A binder at this site on the DUF7674 family protein from Paenibacillus had to cover two kinds of surface at once: a helix rich in acidic side chains, which are costly to strip of water, and a neighbouring patch of proline, methionine and leucine. Binding outcomes and structures here came from computation, not from experiment.

Target sequence: MPEIIKLLSENRNNKLLESIFDYFEEVSNCKDDHLINSIFSVAVLEILGNDEKILRAAQEYMGPKTMQLQLEADRGLGRIR

Starting nanobody, numbered sequentially rather than by an antibody scheme: EVQLVESGGGLVQPGGSLRLSCAASGVTFGIYAWGWFRQAPGKGREFVATHENRRYEERTNYADSVKGRFTISRDNAGNSVYLQMNSLRAEDTAVYYCLFWLRRPGGPGGYDNYWGQGTQVTVSS

Predicted starting complex, target first:
């Protein structure tokens, strides 16, 4: 995650980030609830939500399911944006 | 330049219906997906519905709180999406946002997405 956060902080179009978030969308569409709720949500979505500037940059790359899950993670943590 | 125009919000009594519309302009390639999200006062933004235009299959998803009451649809010929909201309840009061996704041209990659400004829906006696 540190490299992804660094790339997002640079606030410019990035082909590596496009590929990463395309992969995140594949993971988001996985039907394994444990993977989504325990691993992907904690390891990726909550970390992306720690800084509003980073989250706004990340949302520009998010597909539909990743966007849904990100907002669910924010609400689960009591984050109001 | 890409623009979104939202309409259809307003004040309605419980049990009533509203139809929200969102039209995109300035789009040079096909829209991959549409979404509706909402934000009630003092709460975080909440997922409502998505319509995904997959290669061989359309897919819709709804939040549990709106299933059976809300229907997302799109204009096959145009760049518009709709949210039909039936059996409205006080808890549906929120600012409703539309957004859409484009696949970047030239193969697999990330998504460009665009948000509307929001339209107020108020459900009150």

The nanobody's framework initially lay against target Met67, Gln68, Leu71 and Arg75. CDR3 reached from Glu18 and Asp22 to the turn around Gly63, CDR1 touched Pro64, and CDR2 met Asn29. Each mutant was compared with the parent sequence, the best design at that point. All edits were in the binder.

The mutant Ala33Tyr, Arg104Phe and Asn113Asp was predicted to weaken binding. It removed CDR3's salt bridge to target Glu18 and enlarged a CDR1 residue beside Pro64. No reliable pose emerged, so the new contacts were unknown.

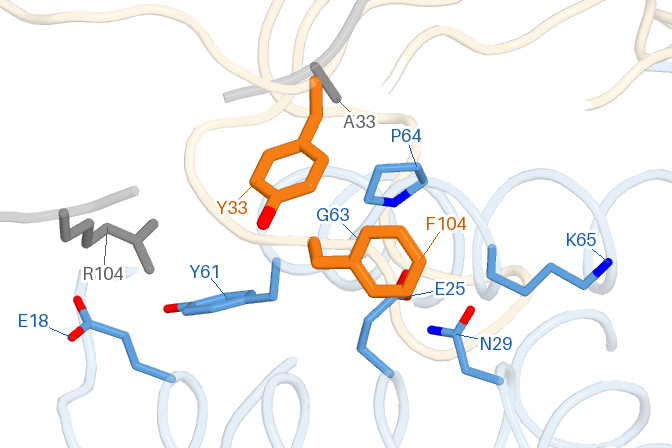
Arg104Phe and Ala33Tyr, laid onto the parent's pose near target Glu18 and Pro64, with old side chains gray, new ones orange and target residues blue. Only one of the repeated predictions is pictured each time, with dashes for its possible hydrogen bonds; the text follows the consensus of the predictions, so the two can differ.

With Leu99Ala in CDR3, computed binding went up, and the edit was kept. Neither side chain held a contact with the target, but binder Arg54 now rested against target Asn29. Any benefit was probably indirect, perhaps through how the loops settled.

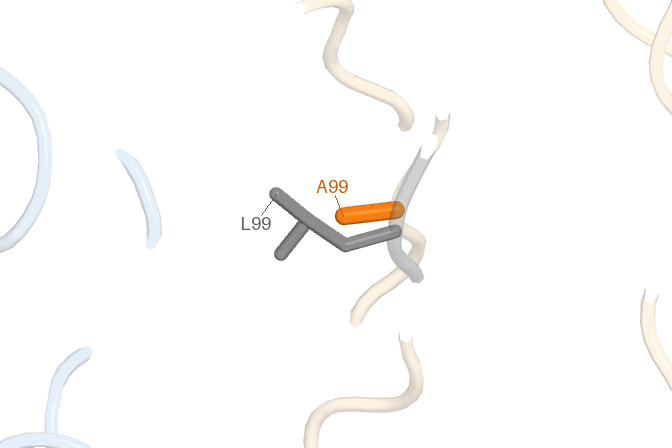
Leu99Ala, with no target residue close enough to draw.

Asn53Asp and Arg55Gly in CDR2 were predicted to stabilize the complex, and both joined the parent sequence. Neither position engaged the target before or after, and binder Arg54 lost its contact with Asn29, so the contacts did not explain the gain.

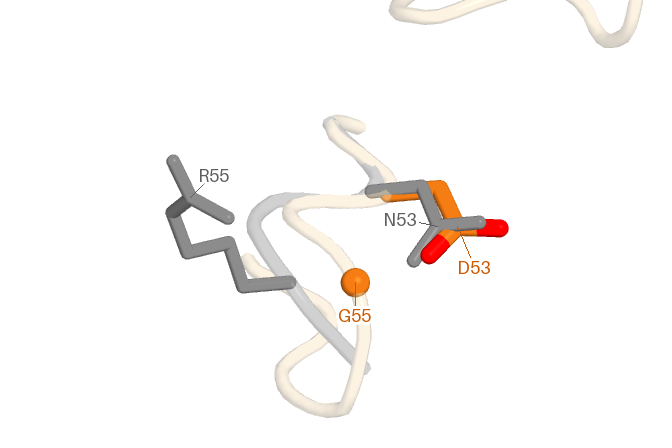
Arg55Gly and Asn53Asp, with no target residue within drawing range.

For Arg104Ile, Gly109Glu and Tyr111Leu in CDR3, predicted binding was much weaker. Ile104 gave up the salt bridge to target Glu18, and binder Arg103 lost its own to Asp22, which Glu109 grazed. Leu111 lay against Glu18, leaving the tyrosine's place on Glu25 and Met62 through Pro64. Making the loop less positive plausibly suited this acidic helix poorly.

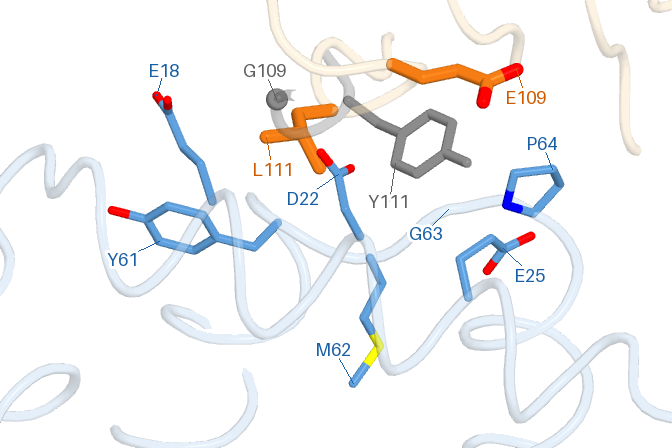
Tyr111Leu and Gly109Glu with target Glu18, Asp22, Glu25 and Tyr61 through Pro64.

Glu52Tyr, Arg54Tyr and Tyr56Asp in CDR2 were predicted to strengthen binding and were carried forward. Glu52 had sat near the like charge of target Glu25. Tyr52 removed that pairing, stayed on Pro64, and both lay against and hydrogen-bonded to Asn29. Tyr54 also covered Asn29, while position 56 remained out of contact. Binder Glu57 gained a salt bridge to target Lys31, and binder Arg59 a hydrogen bond to the Asn29 backbone.

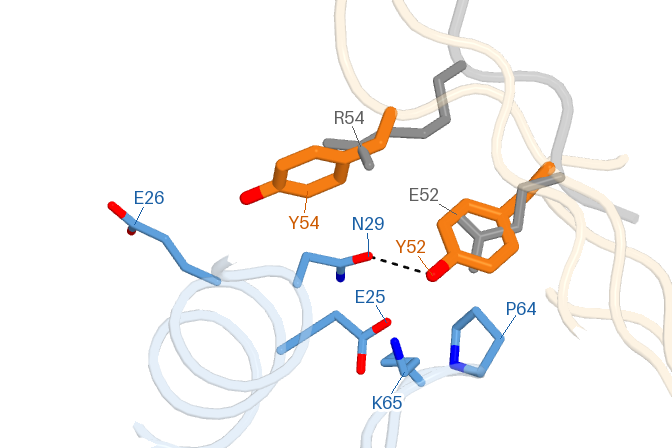
Glu52Tyr and Arg54Tyr beside target Glu25, Asn29 and Pro64.

Computed binding went down sharply with Glu57Asp. The CDR2 side chain kept its charge but, one methylene shorter, no longer paired with target Lys31. Binder Tyr52 and Tyr54 also came off Asn29, suggesting that the glutamate's reach held the whole loop in place.

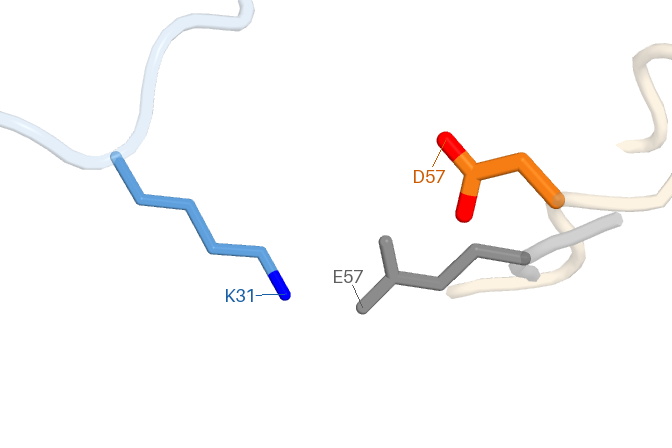
Glu57Asp and target Lys31.

Gly109Arg left predicted binding about the same. Like the glycine, the arginine only brushed target Glu18 and Asp22. This added CDR3 charge lay near acids but formed no salt bridge.

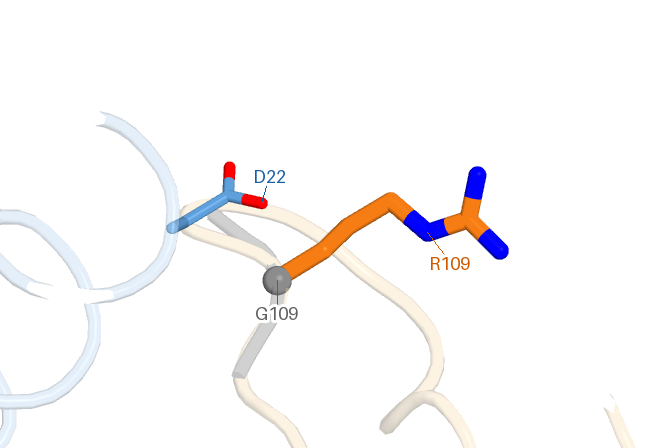
Gly109Arg near target Asp22.

Arg104Lys in CDR3 also made little difference to computed binding, and the parent sequence stood. Lysine preserved both the packing and the salt bridge with target Glu18, so either long, positive side chain appeared to serve.

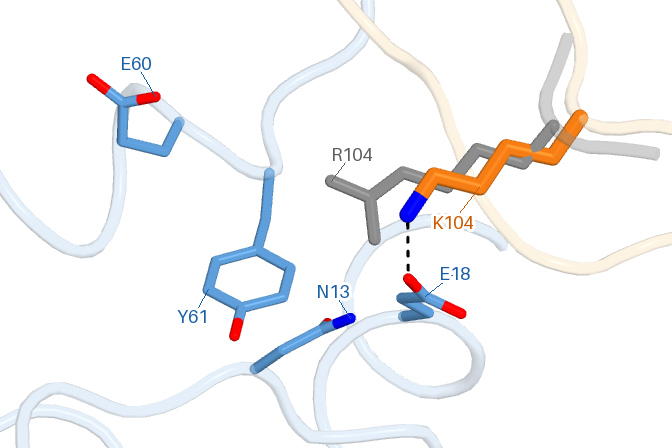
Arg104Lys with target Asn13, Glu18, Glu60 and Tyr61.

Thr50Tyr, Tyr52Ser and Arg59Leu in CDR2 were predicted to destabilize the complex greatly. Ser52 no longer reached target Asn29 or Pro64, and Leu59 could not supply the arginine's hydrogen bonds to Asn29. Tyr50 merely skimmed Gln68, offering little in return. The salt bridge from binder Arg103 to Asp22 also disappeared.

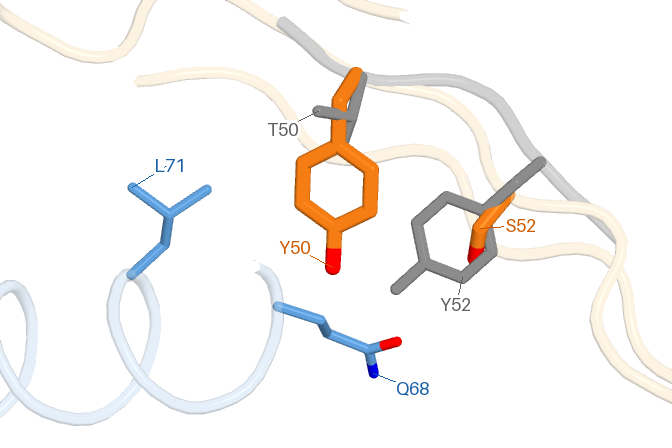
Tyr52Ser and Thr50Tyr, with the old binder laid onto the new pose, near target Gln68 and Leu71.

Under the reversion Tyr52Glu, predicted binding was far weaker. Glutamate still touched target Pro64, but it lost Asn29 and again faced the negative charge of Glu25. Binder Tyr54 left Asn29, Glu57 left Lys31, and Arg59 lost its bond to the Asn29 backbone. This single edit showed how much the remodelled CDR2 depended on Tyr52.

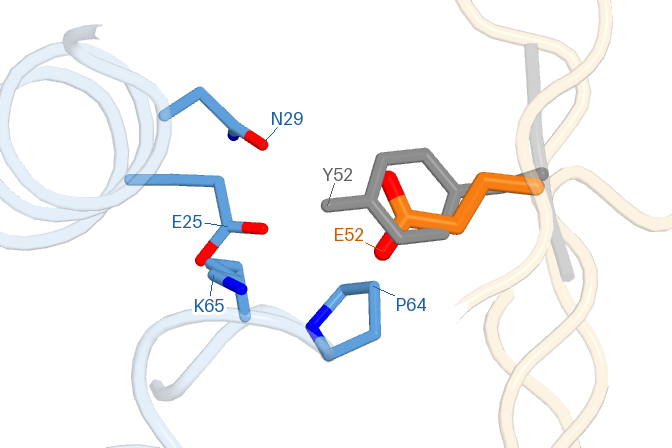
Tyr52Glu among target Glu25, Asn29, Pro64 and Lys65.

Arg59Lys with Asn113Asp was predicted to weaken binding markedly. In CDR2, lysine kept the charge but neither hydrogen bond to target Asn29, and binder Glu57 parted from Lys31. In CDR3, Asn113 had bonded to the backbone of target Gln59 and Met62. Aspartate, which cannot donate to backbone carbonyls, lost those bonds and sat near Glu60. Either edit could have been responsible.

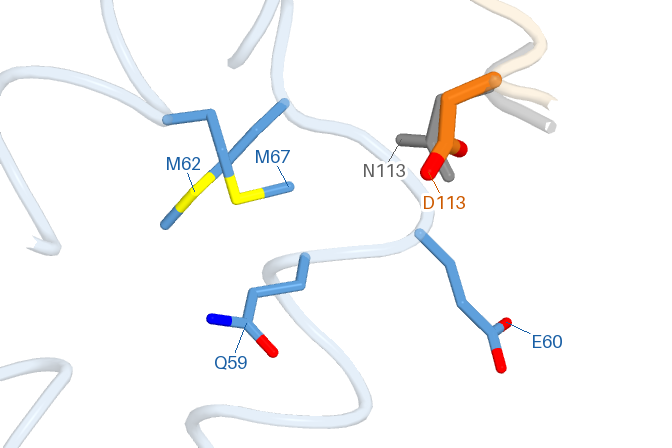
Asn113Asp with target Gln59, Glu60, Met62 and Met67.

Computed binding held roughly steady with Pro108Ser in CDR3. Proline had only grazed target Ser19, whereas serine hydrogen-bonded to Glu18 and, through its backbone, to Ser19. Losses may have offset these gains: binder Gln39 released the Arg81 backbone, and Tyr111 left Met62.

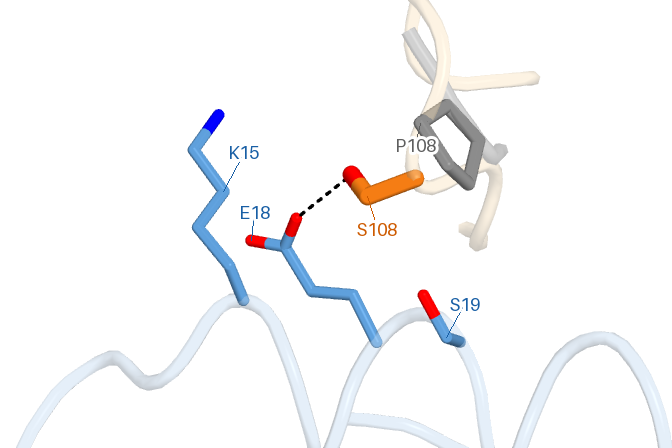
Pro108Ser beside target Lys15, Glu18 and Ser19.

Pro108Leu likewise left predicted binding essentially unchanged. Leucine made the same glancing contact with target Ser19 as proline, consistent with a tolerant position at the rim. Neither edit at 108 was kept.

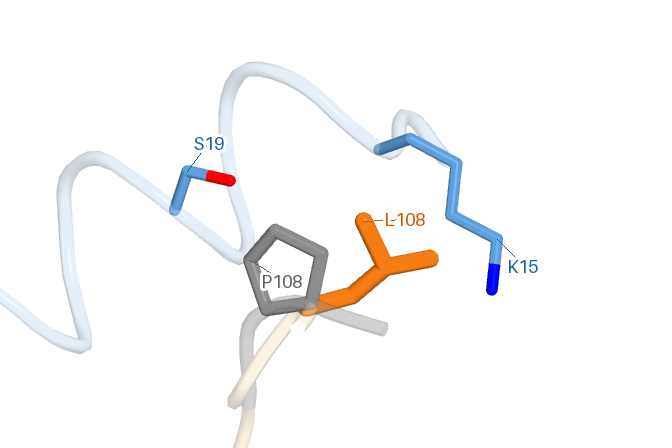
Pro108Leu near target Lys15 and Ser19.

Trp101Phe, Tyr111Gln and Asn113Met in CDR3 sent computed binding steeply down. Phe101 still covered target Gly63, Pro64 and Met67 but lacked the indole NH for bonding to the Met62 backbone. Gln111 abandoned the tyrosine's broad contact, and Met113 traded backbone hydrogen bonds for contact with Met67. Binder Arg104 replaced Arg103 at Asp22, while the framework lost contacts with Leu71 and Met67 and gained one with Gln68. Nonpolar contact alone seemed insufficient at this turn.

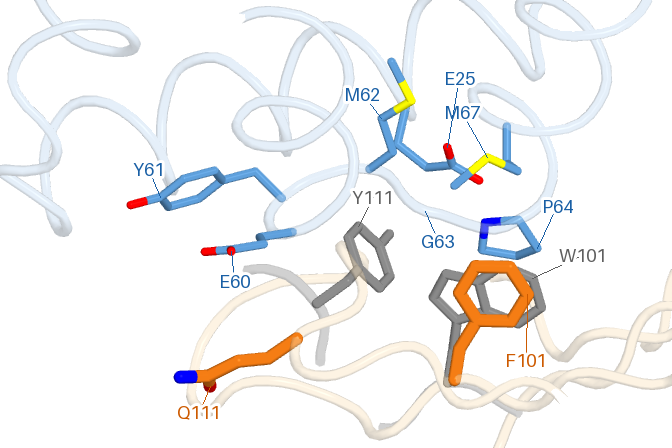
Trp101Phe and Tyr111Gln around target Glu25, Glu60 through Pro64, and Met67.

Predicted binding was much weaker for Tyr32Thr, Tyr52Asn and Pro108Asn. Thr32 in CDR1 fell away from target Pro64, and Asn52 only brushed Glu25, Asn29 and Pro64. Asn108 gained packing and a hydrogen bond to the backbone of Lys15, apparently too little to make up for the two rings lost from the proline.

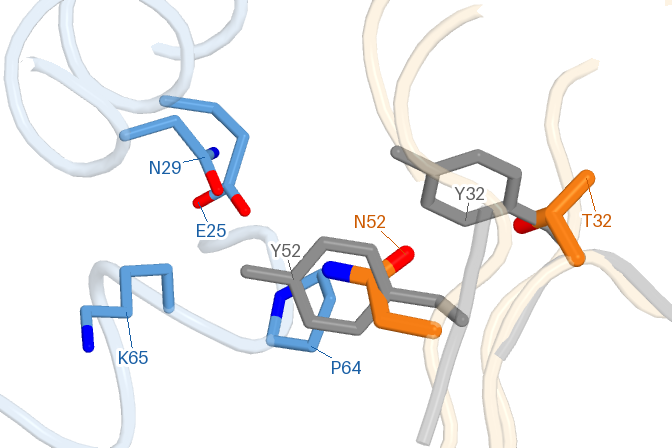
Tyr52Asn and Tyr32Thr with target Glu25, Asn29, Pro64 and Lys65.

Tyr32Asp, Tyr52Met and Asn113Tyr were predicted to destabilize the complex severely. They replaced the same two rings on target Pro64 and the amide that bonded to the Gln59 and Met62 backbone. The pose was too uncertain to show what the new side chains did.

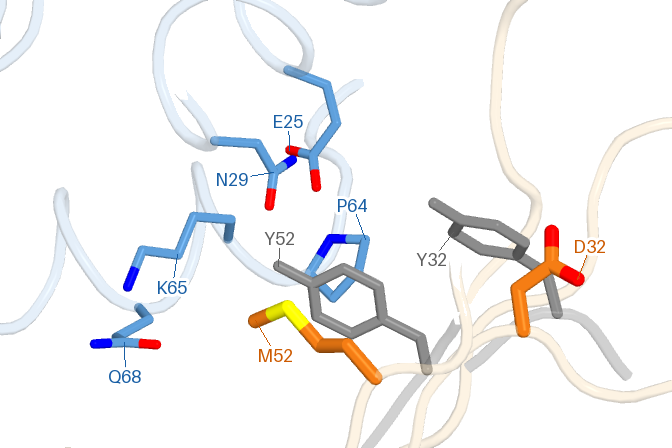
Tyr52Met and Tyr32Asp near target Glu25, Asn29, Pro64 and Gln68.

With Arg59Gly and Gly109Ser, computed binding went down a long way. Gly59 had no side chain to bond to target Asn29, and binder Tyr52 lost both Asn29 and Pro64. Ser109 gave up only faint contacts with Glu18 and Asp22. Since position 109 had tolerated arginine, losing Arg59 was the likelier cause, though it was never tested alone.

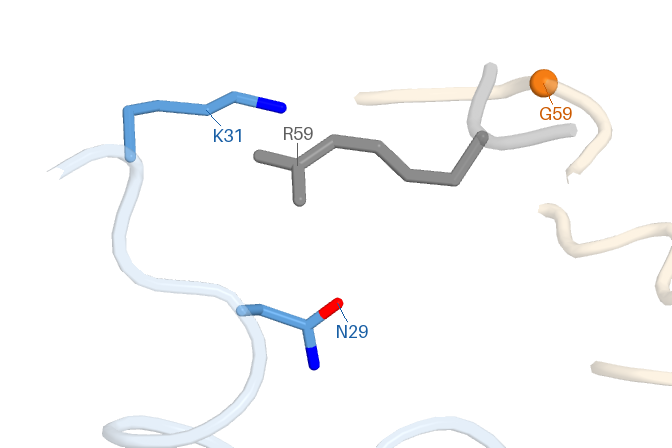
Arg59Gly beside target Asn29 and Lys31.

The best design carried Glu52Tyr, Asn53Asp, Arg54Tyr, Arg55Gly, Tyr56Asp and Leu99Ala. Its predicted binding was far stronger than that of the starting nanobody, with moderate confidence in the modelled interface.

Final sequence: EVQLVESGGGLVQPGGSLRLSCAASGVTFGIYAWGWFRQAPGKGREFVATHYDYGDEERTNYADSVKGRFTISRDNAGNSVYLQMNSLRAEDTAVYYCAFWLRRPGGPGGYDNYWGQGTQVTVSS

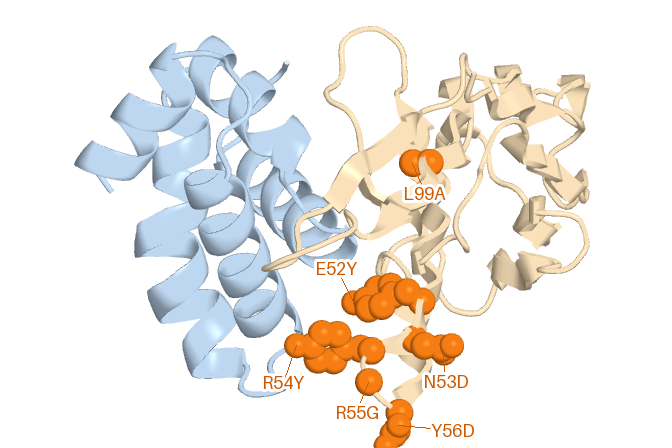
The final complex, with the target pale blue, the binder pale orange and side chains that differ from the start as orange spheres.

The predictions favored a CDR2 fitted closely around target Asn29 and Lys31. Binder position 52 did best with tyrosine, which spanned Asn29 and Pro64, and position 57 needed the length of glutamate to reach Lys31. Tyr54 and the hydrogen-bonding Arg59 completed that cluster, although neither was tested in isolation. On the acidic helix, the favored designs paired binder Arg103 with target Asp22 and a long positive side chain at 104, arginine or lysine, with Glu18.

Around target Met62 through Met67, evidence from combined edits favored binder rings at Tyr32, Trp101 and Tyr111, with Trp101 and Asn113 bonding to the target backbone. The framework contacts, including Phe37, Arg45, Phe47 and Trp115 on target Met67, Gln68 and Leu71, were never edited. Binder positions 108 and 109 offered no clear gain. The predictions argued against an acid at binder position 52 facing Glu25, a shorter acid at 57, and combinations that stripped the rings from Pro64 or the hydrogen-bond donors from Asn29 and the Met62 backbone.